Designing a minibinder against the 3-isopropylmalate dehydratase small subunit

The target was the small subunit of a bacterial 3-isopropylmalate dehydratase.

Target sequence: MIVRGRVQRFGADINTDYIIAAQHKAASLDVARMARHTFEDIDPGFVDRVQAGDVVVAGPNFGCGSSRETAPRVLQACGISAVVAPTYGRIFFRNAINVGLPVIECDTTGIEQDDVIEIDVEHGRVTVEERGLQRTATPLPDVMRALLEAGGLANYLRRHGDLVLPSSDRINN

Starting binder sequence: DKKEVKIRVRKKGTDEVDFIVIRAPPEAIRIFLRWVRRQRGTPLYTETLQQLASRFGPNHDVEVV

Backbone model:
């Protein structure tokens, strides 16, 4: 699984409330509508600038603070194909894997806005050719990598699990 | 080796109940059940289970049992 895209650069300690503010979550479950407000408090131009396939690159502790179950989904709805940061909020990291958003633990020093980044998720390689940068990401456990490759937990279960309707005998016996 | 988890599918307004059995590796089932504990009662939980049970259509209540 290769991800290649243009960098949208952010700093350290990007709280999930900065990804999507609490006031937008109470309005509806419409992820596409919520995505129009992504990062609005810290980067009001983001939603107008972002292109499908772009990669969020941030400093430490991305997705920290209160856990927002919708945060990785609104990033996907904006067209974000992956996040690269040296560390993450634990709950955000797991939520991202479960919805199939690649989250890569890697040193992001020197990677800048509008760089072209390439990520080999299987081998944990992060490359910015125009800067001569190649870095090794912290390995993902095999099951988490399989979840990402499947496009999320639900997709993984449909592809790798048997979805079987029990017979009356199985249900009653 | 695989483990099983059941999703109960009840047709709204009736006593009609069916099940979907998901068989997957034990570590994937453990991740799924941890996700269930965290997400039960949320819109994301309902949406995901409806997606897994999509063959039954939208007029069903779905729940991990």
């Amino acid at each position: 699984m290769i991800v290649r895209g243009r960098v949208q650069r952010f700093g350290a300690d990007i709280n999930t409330d900065y990804i999507i503010a609490a006031q937008h979550k109470a309005a509806s479950l419409d992820v596409a509508r919520m995505a129009r407000h992504t990062f609005e408090d810290i980067d009001p131009g983001f939603v107008d600038r972002v292109q499908a396939g772009d990669v969020v690159v941030a400093g430490p502790n991305f997705g920290c603070g209160s856990s927002r179950e919708t945060a990785p989904r609104v990033l996907q709805a904006c067209g974000i194909s992956a996040v690269v940061a040296p560390t993450y909020g634990r709950i955000f990291f797991r939520n991202a894997i479960n919805v199939g958003l690649p989250v890569i633990e890697c040193d992001t020093t020197g990677i800048e806005q509008d760089d072209v980044i390439e990520i080999d998720v299987e081998h944990g390689r992060v490359t910015v050719e125009e800067r001569g940068l190649q870095r090794t990401a912290t390995p993902l456990p095999d099951v988490m990598r399989a979840l990402l490759e499947a496009g999320g937990l639900a997709n993984y279960l449909r592809r790798h699990g048997d979805l079987v309707l029990p017979s009356s005998d199985r249900i009653n016996n | 080796d695989k483990k099983e988890v059941k999703i109960r599918v009840r047709k709204k307004g009736t006593d009609e109940v069916d099940f979907i059995v998901i068989r997957a590796p034990p570590e994937a089932i453990r991740i799924f059940l941890r996700w269930v504990r965290r997400q039960r009662g949320t819109p994301l939980y309902t949406e995901t289970l409806q997606q897994l049970a999509s063959r039954f259509g939208p007029n069903h209540d779905v729940e991990v049992v």

All structures and binding effects here were predicted rather than measured, and experiments might disagree.

The first variant changed binder glutamate 4 to tyrosine and ranked about level with the starting design, which remained the incumbent, or best design so far. Neither side chain at this first-strand position held a steady contact with the target, which probably explained the indifference.

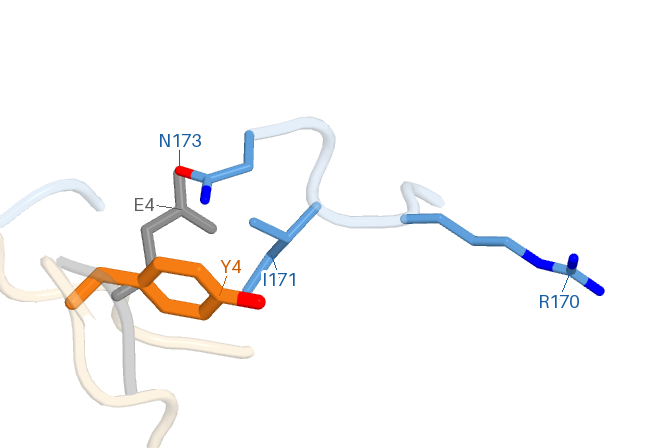
Glutamate 4 to tyrosine, with the old side chain gray, the new one orange, and target Arg170, Ile171 and Asn173 blue. Here and below, any dashes link polar atoms that lie close in one sampled model; some don't hold up in repeat predictions, and the text doesn't count them.

Swapping glutamate 4 to asparagine and isoleucine 22 to phenylalanine gave a poorer predicted binder. Ile22, on the binder's second strand, had rested against target Leu157 and Leu163, whereas the variant could not be placed reliably. A rigid ring may have crowded those leucines, although neither swap was tested alone.

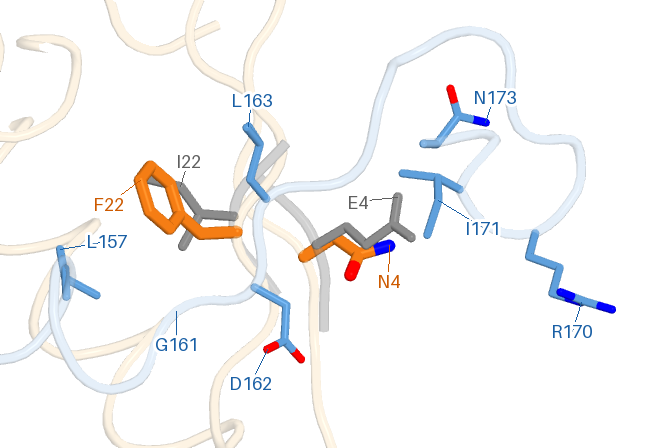
Isoleucine 22 to phenylalanine and glutamate 4 to asparagine, with target Leu157, Leu163 and Arg170.

With arginine 55 changed to leucine, computed binding went down. Arg55, in the binder's second helix, had only grazed target Leu163, and the variant had no dependable pose. So faint a contact did not explain the loss.

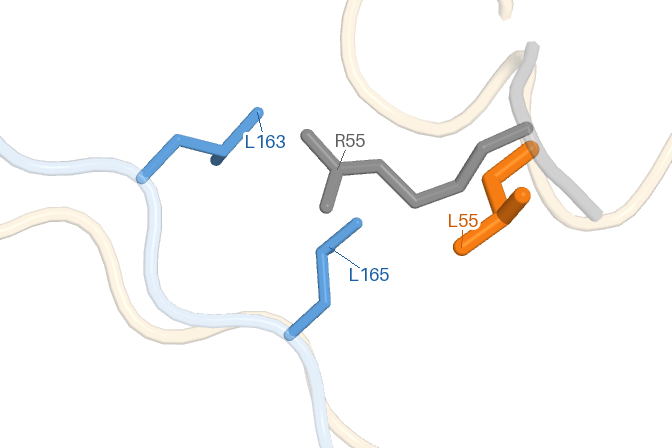
Arginine 55 to leucine, with target Leu163 and Leu165.

Changing valine 21 to leucine and isoleucine 31 to methionine was predicted to be harmless but no help. On the binder's second strand, Leu21 lost valine's backbone hydrogen bond to target Val164 and its packing against Pro166. In the binder's first helix, Met31 still met target Leu147 but no longer Val143. Why these losses cost so little was unclear.

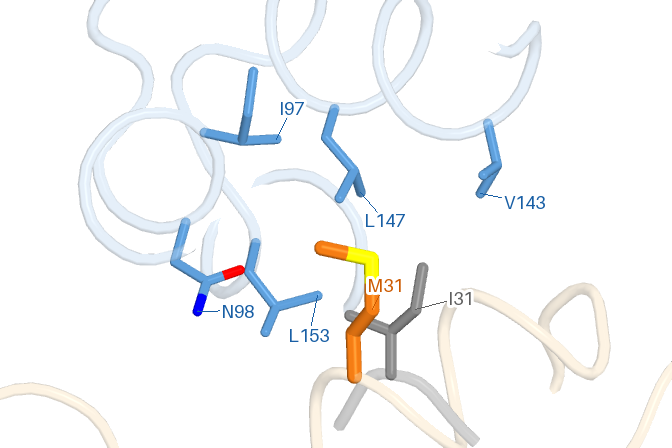
Isoleucine 31 to methionine, with target Val143, Leu147 and Leu153.

The swap of phenylalanine 19 to valine left the ranking about the same. The ring, on the binder's second strand, had lain against target Pro166, while valine merely brushed Val164, Leu165 and Pro166. That ring contact appeared dispensable.

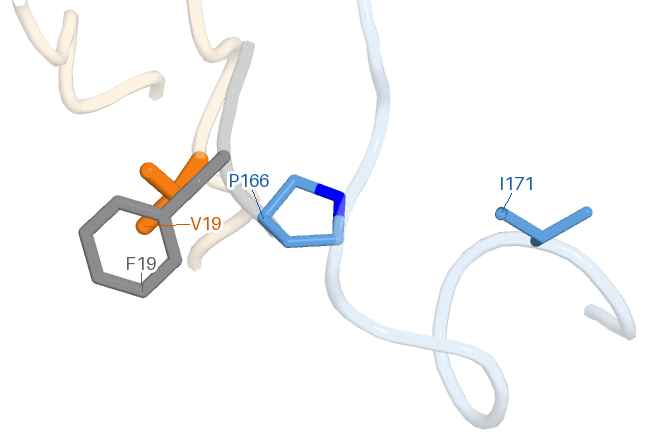
Phenylalanine 19 to valine, with target Pro166 and Ile171.

Changing tryptophan 35 to phenylalanine produced a better predicted binder, which became the incumbent. From the binder's first helix, tryptophan had touched both Asn98 and Leu153 of the target, and phenylalanine kept only the leucine. Binder Leu44 also lost its contact with target Arg73. The smaller, wholly nonpolar ring may have fitted more comfortably beside Leu153, suggesting that fit mattered more than the extent of contact.

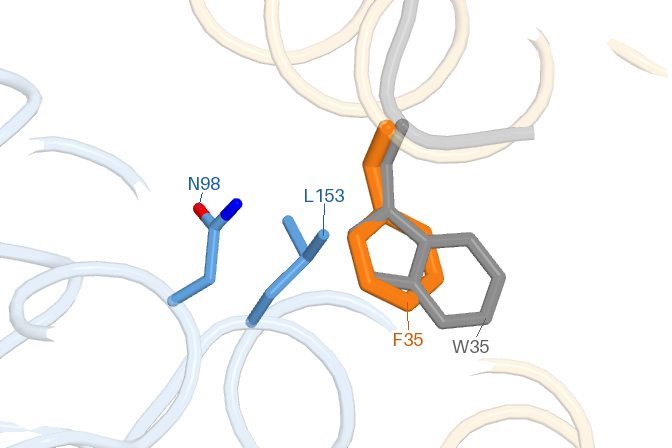
Tryptophan 35 to phenylalanine, with target Asn98 and Leu153.

On that background, phenylalanine 56 to lysine was expected to hurt. Phe56, in the binder's second helix, had leaned on target Leu163, but lysine found no lasting partner. Trading a hydrophobic contact for an unpaired charge was the likely cost, and new contacts elsewhere, with target Pro166 and Arg158, did not repay it.

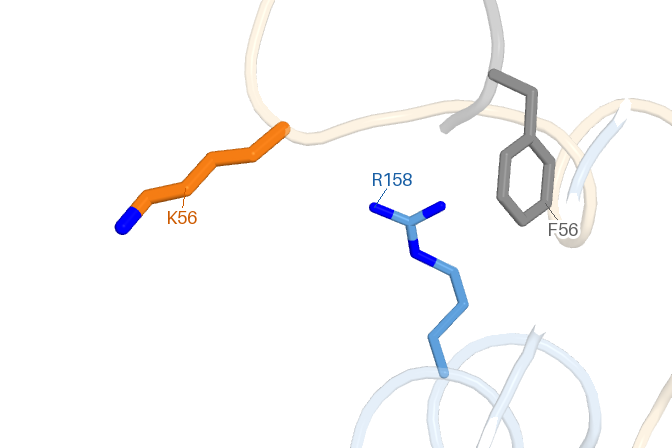
Phenylalanine 56 to lysine, with target Arg158.

A variant combining glutamine 39 to leucine with arginine 55 to aspartate ranked alongside the incumbent and was not kept. In the binder's first helix, Leu39 pressed against target Glu69, which glutamine had hardly reached. Binder Asp55 formed a salt bridge with target Arg158, replacing arginine's hydrogen bond to that residue's backbone. The swaps were either both neutral or offset each other.

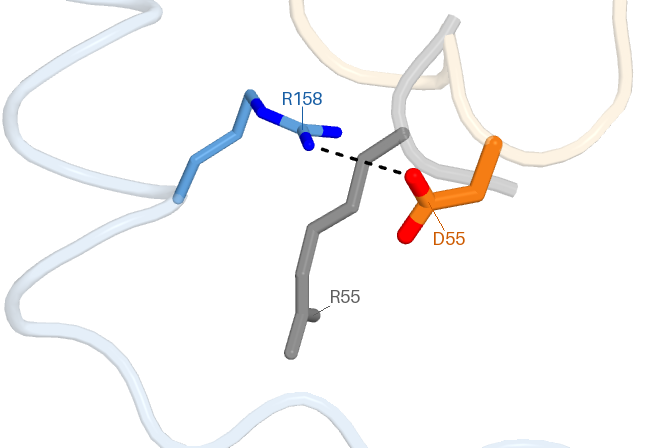
Arginine 55 to aspartate, with target Arg158.

Valine 21 to serine, together with alanine 28 to proline, sent computed binding sharply up, and both were carried forward. Binder Ser21 restored the backbone hydrogen bond to target Val164, present at the start but missing in the incumbent. In the binder's first helix, Pro28 kept alanine's contact with target Tyr156 and added Val143. Proline can suit the first turn of a helix, stiffening the backbone while offering a small nonpolar surface. Either that or the renewed strand pairing could have supplied the gain.

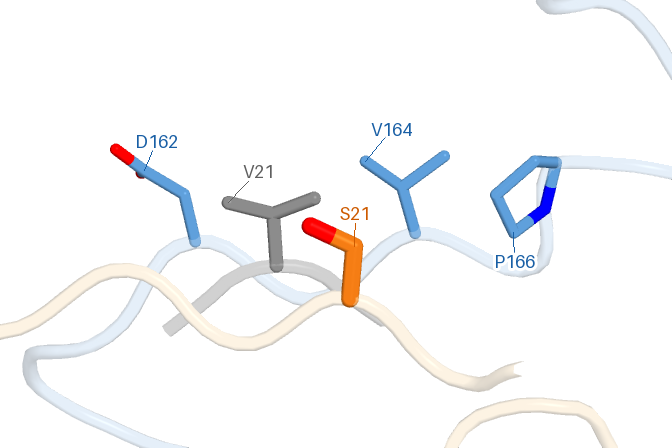
Valine 21 to serine, with target Asp162, Val164 and Pro166.

The variant with alanine 24 to threonine and phenylalanine 35 to lysine ranked far lower. It had no trustworthy pose. Ala24, on the binder's second strand, had only skimmed target Leu157 and Gly161, while binder Phe35 had covered target Leu153. Putting a charge against that leucine was a plausible cause, though crowding by threonine could not be excluded.

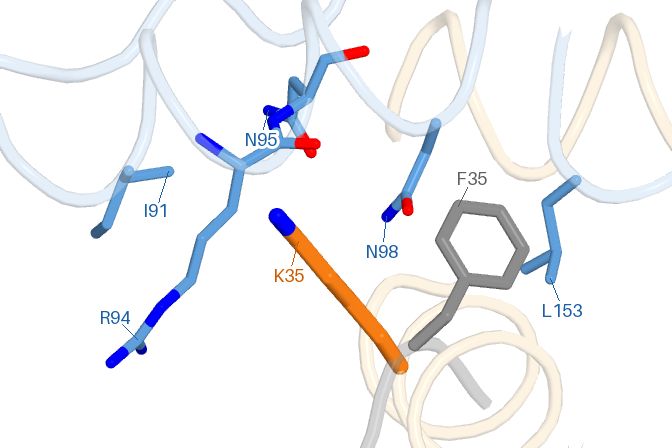
Phenylalanine 35 to lysine, with target Arg94, Asn98 and Leu153.

Tried alone, arginine 55 to aspartate was predicted to be harmful. Aspartate again made a salt bridge with target Arg158, but gave up arginine's hydrogen bond to that backbone and its packing against target Leu163. Since leucine had also fared worse here, the position seemed to favor a long side chain with a polar tip, a preference that binder Leu39 may have masked in the earlier pairing.

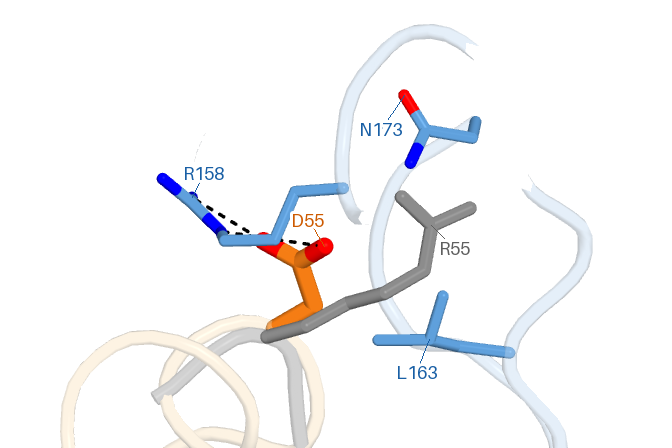
Arginine 55 to aspartate, with target Arg158, Leu163 and Asn173.

Swapping glutamate 27 to isoleucine and histidine 60 to tyrosine made a much poorer predicted binder. Position 27, in the binder's first helix, still touched target Val143, and position 60, on its third strand, still touched target Leu165. The contacts did not account for the drop.

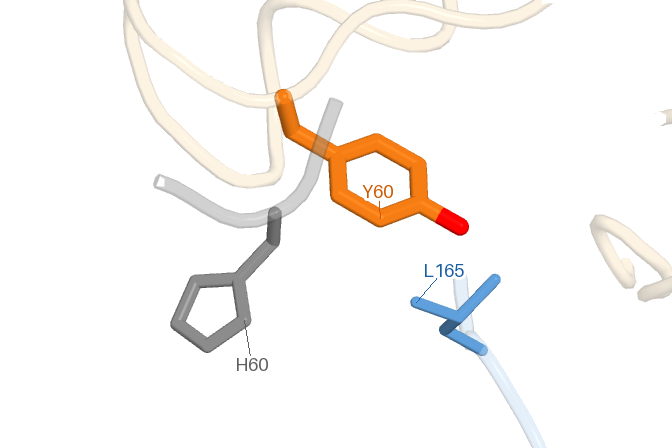
Histidine 60 to tyrosine, with target Leu165.

When proline 43 to isoleucine was paired with histidine 60 to glutamine, computed binding fell steeply. Pro43, at the start of the binder's second helix, had sat against target Ser28 and Leu29, whereas isoleucine only brushed target Ser67 and Glu69. Binder Gln60 lost histidine's contact with target Leu165, and the pose shifted. Both variants lacking His60 had fared badly, but each carried a second swap that could have been responsible.

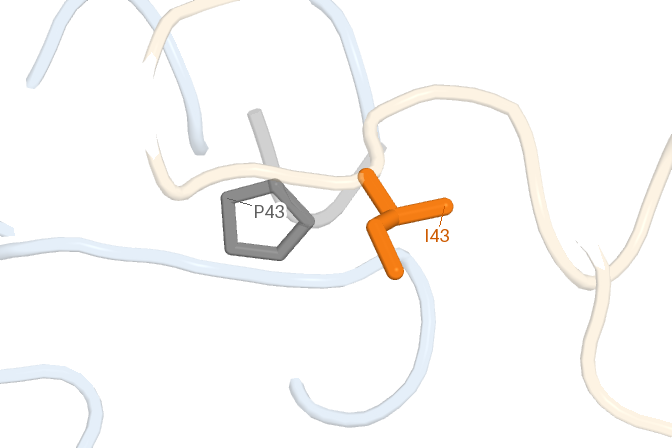
Proline 43 to isoleucine, with no target residue near enough to be drawn.

Changing serine 21 to alanine and arginine 23 to glutamate was expected to hurt badly. These binder residues had paired their backbones with target Val164 and Asp162, respectively, and the variant's placement was uncertain. Alanine and glutamate could in principle make the same backbone bonds, so repulsion between glutamate and target Asp162 was a reasonable suspect, though the loss of serine might also have mattered.

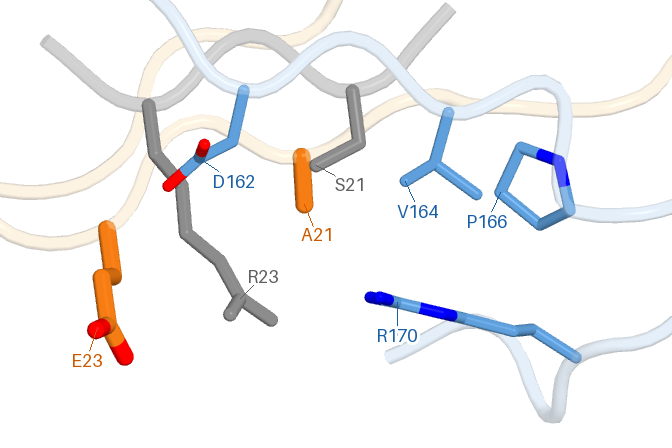
Serine 21 to alanine and arginine 23 to glutamate, with target Asp162, Val164 and Pro166.

Glutamine 39 to leucine with threonine 42 to serine ranked higher, and this variant became the incumbent. Binder Leu39 now lay against target Asn98. In the loop between the binder's helices, Ser42 formed a hydrogen bond to target Glu69, where threonine had simply packed, and a hydroxyl is a natural partner for a carboxylate. The binder also shifted, gaining strand contacts with target Leu157, Gly161 and Leu163 while losing some others. The benefit could not be assigned to either swap alone.

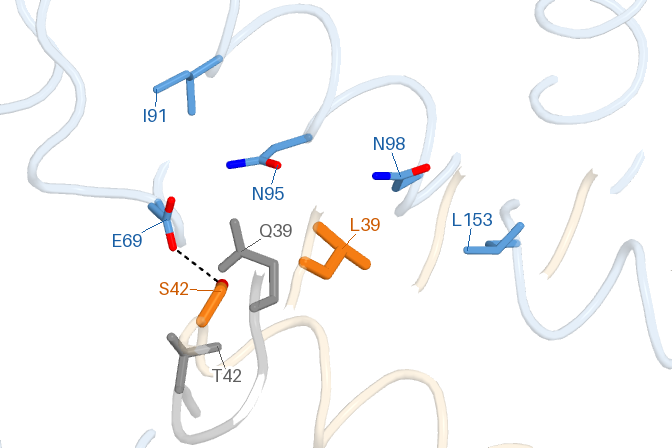
Glutamine 39 to leucine and threonine 42 to serine, with target Glu69, Asn95 and Asn98.

Combining proline 28 to isoleucine with phenylalanine 32 to valine gave a far poorer predicted binder. Binder Pro28 had nestled against target Tyr156 and His160, and binder Phe32, one helical turn along, against target Leu153 and Leu157. No reliable pose emerged for the variant. Isoleucine may have disturbed the start of the helix, or valine may have been too short to reach the leucines.

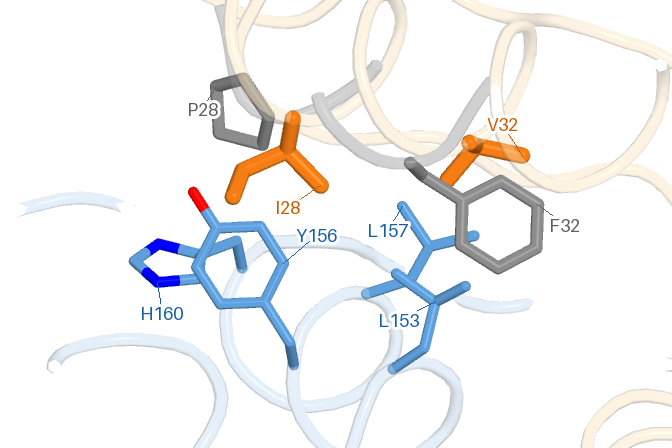
Proline 28 to isoleucine and phenylalanine 32 to valine, with target Leu153, Tyr156, Leu157 and His160.

Aspartate 15 to valine with glutamate 47 to arginine was predicted to be very harmful. Asp15, in a binder loop, had scarcely reached target Asn173, but Glu47, in the binder's second helix, had formed a salt bridge with target Arg73. The variant could not be positioned with confidence. Setting one arginine against another seemed the likelier cause, although that swap was not isolated.

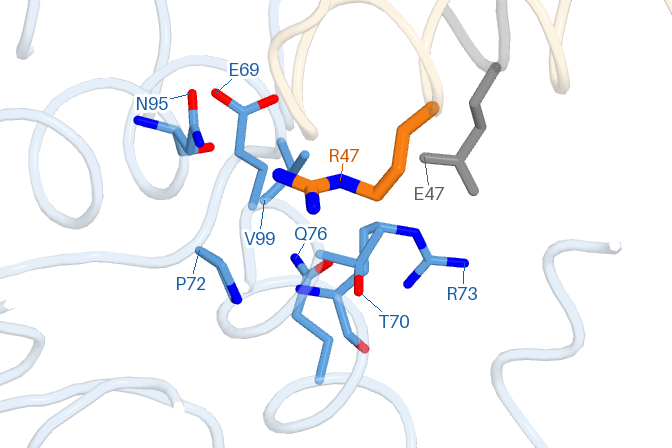
Glutamate 47 to arginine, with target Glu69, Thr70 and Arg73.

On its own, proline 28 to isoleucine ranked far below the incumbent. Isoleucine kept target Tyr156, lost His160 and reached Val143, Leu147 and Leu157. The pose shifted, however, stripping contacts from binder Val5, Ile20 and Ile22 and bringing binder Arg34 near the like charge of target Arg94. The bulkier side chain seemed to gain local packing at the expense of the wider interface.

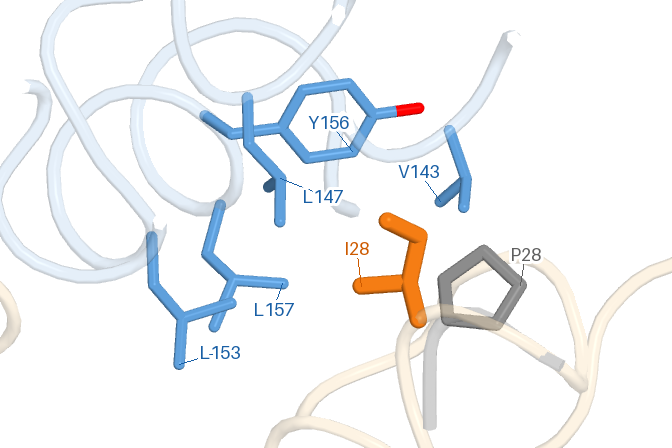
Proline 28 to isoleucine, with target Val143, Leu147, Tyr156 and Leu157.

With serine 42 changed to alanine and threonine 48 to methionine, computed binding went far down. Lacking a hydroxyl, binder Ala42 lost the hydrogen bond to target Glu69. In the binder's second helix, Met48 kept threonine's contact with target Leu153 but not Ala154. Either the missing bond or a poor fit of the longer methionine could have explained the fall.

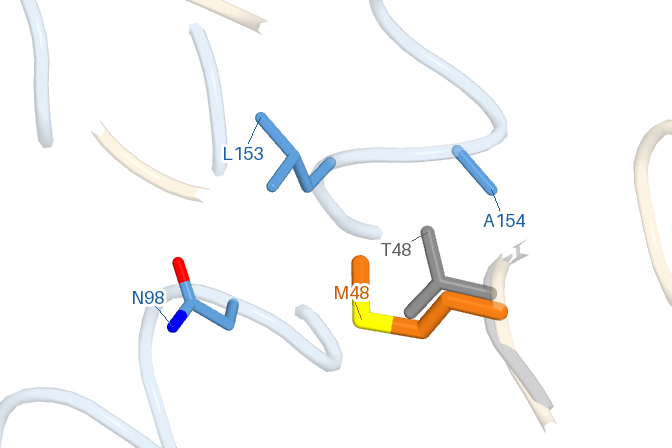
Threonine 48 to methionine, with target Asn98, Leu153 and Ala154.

The best design overall carried valine 21 to serine, alanine 28 to proline, tryptophan 35 to phenylalanine, glutamine 39 to leucine and threonine 42 to serine. It ranked far above the start, and its interface was predicted with confidence.

Final binder sequence: DKKEVKIRVRKKGTDEVDFISIRAPPEPIRIFLRFVRRLRGSPLYTETLQQLASRFGPNHDVEVV

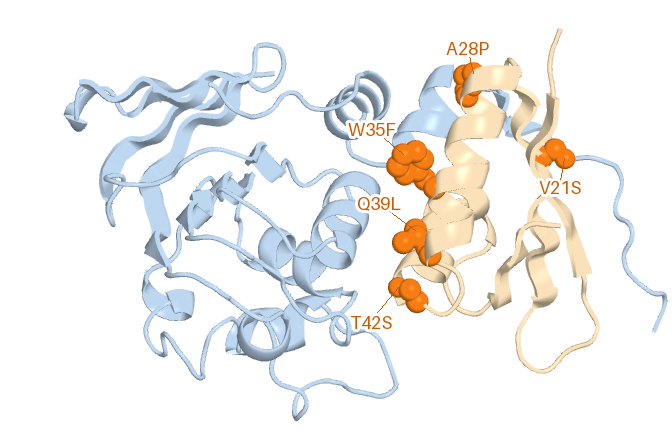
The final complex, with the target pale blue, the binder pale orange and the side chains that differ from the start as orange spheres.

The predictions favored a binder that paired the backbone of positions 21 and 23 with target Val164 and Asp162, with serine and arginine flanking an isoleucine at 22. They also favored well-fitted nonpolar cover for target Val143, Leu147, Leu153, Tyr156 and Leu157, supplied largely by a compact proline at binder position 28 and phenylalanines at 32 and 35. On the more polar side, the preferred binder set Leu39 against target Asn98, a hydroxyl at 42 toward target Glu69 and a carboxylate at 47 toward target Arg73. Single swaps argued against isoleucine at binder position 28, tryptophan at 35, leucine or aspartate in place of Arg55, and lysine in place of Phe56. Paired swaps suggested, less firmly, avoiding a charge at 35, a ring at 22, the removal of binder His60, and like charges facing target Asp162 or Arg73.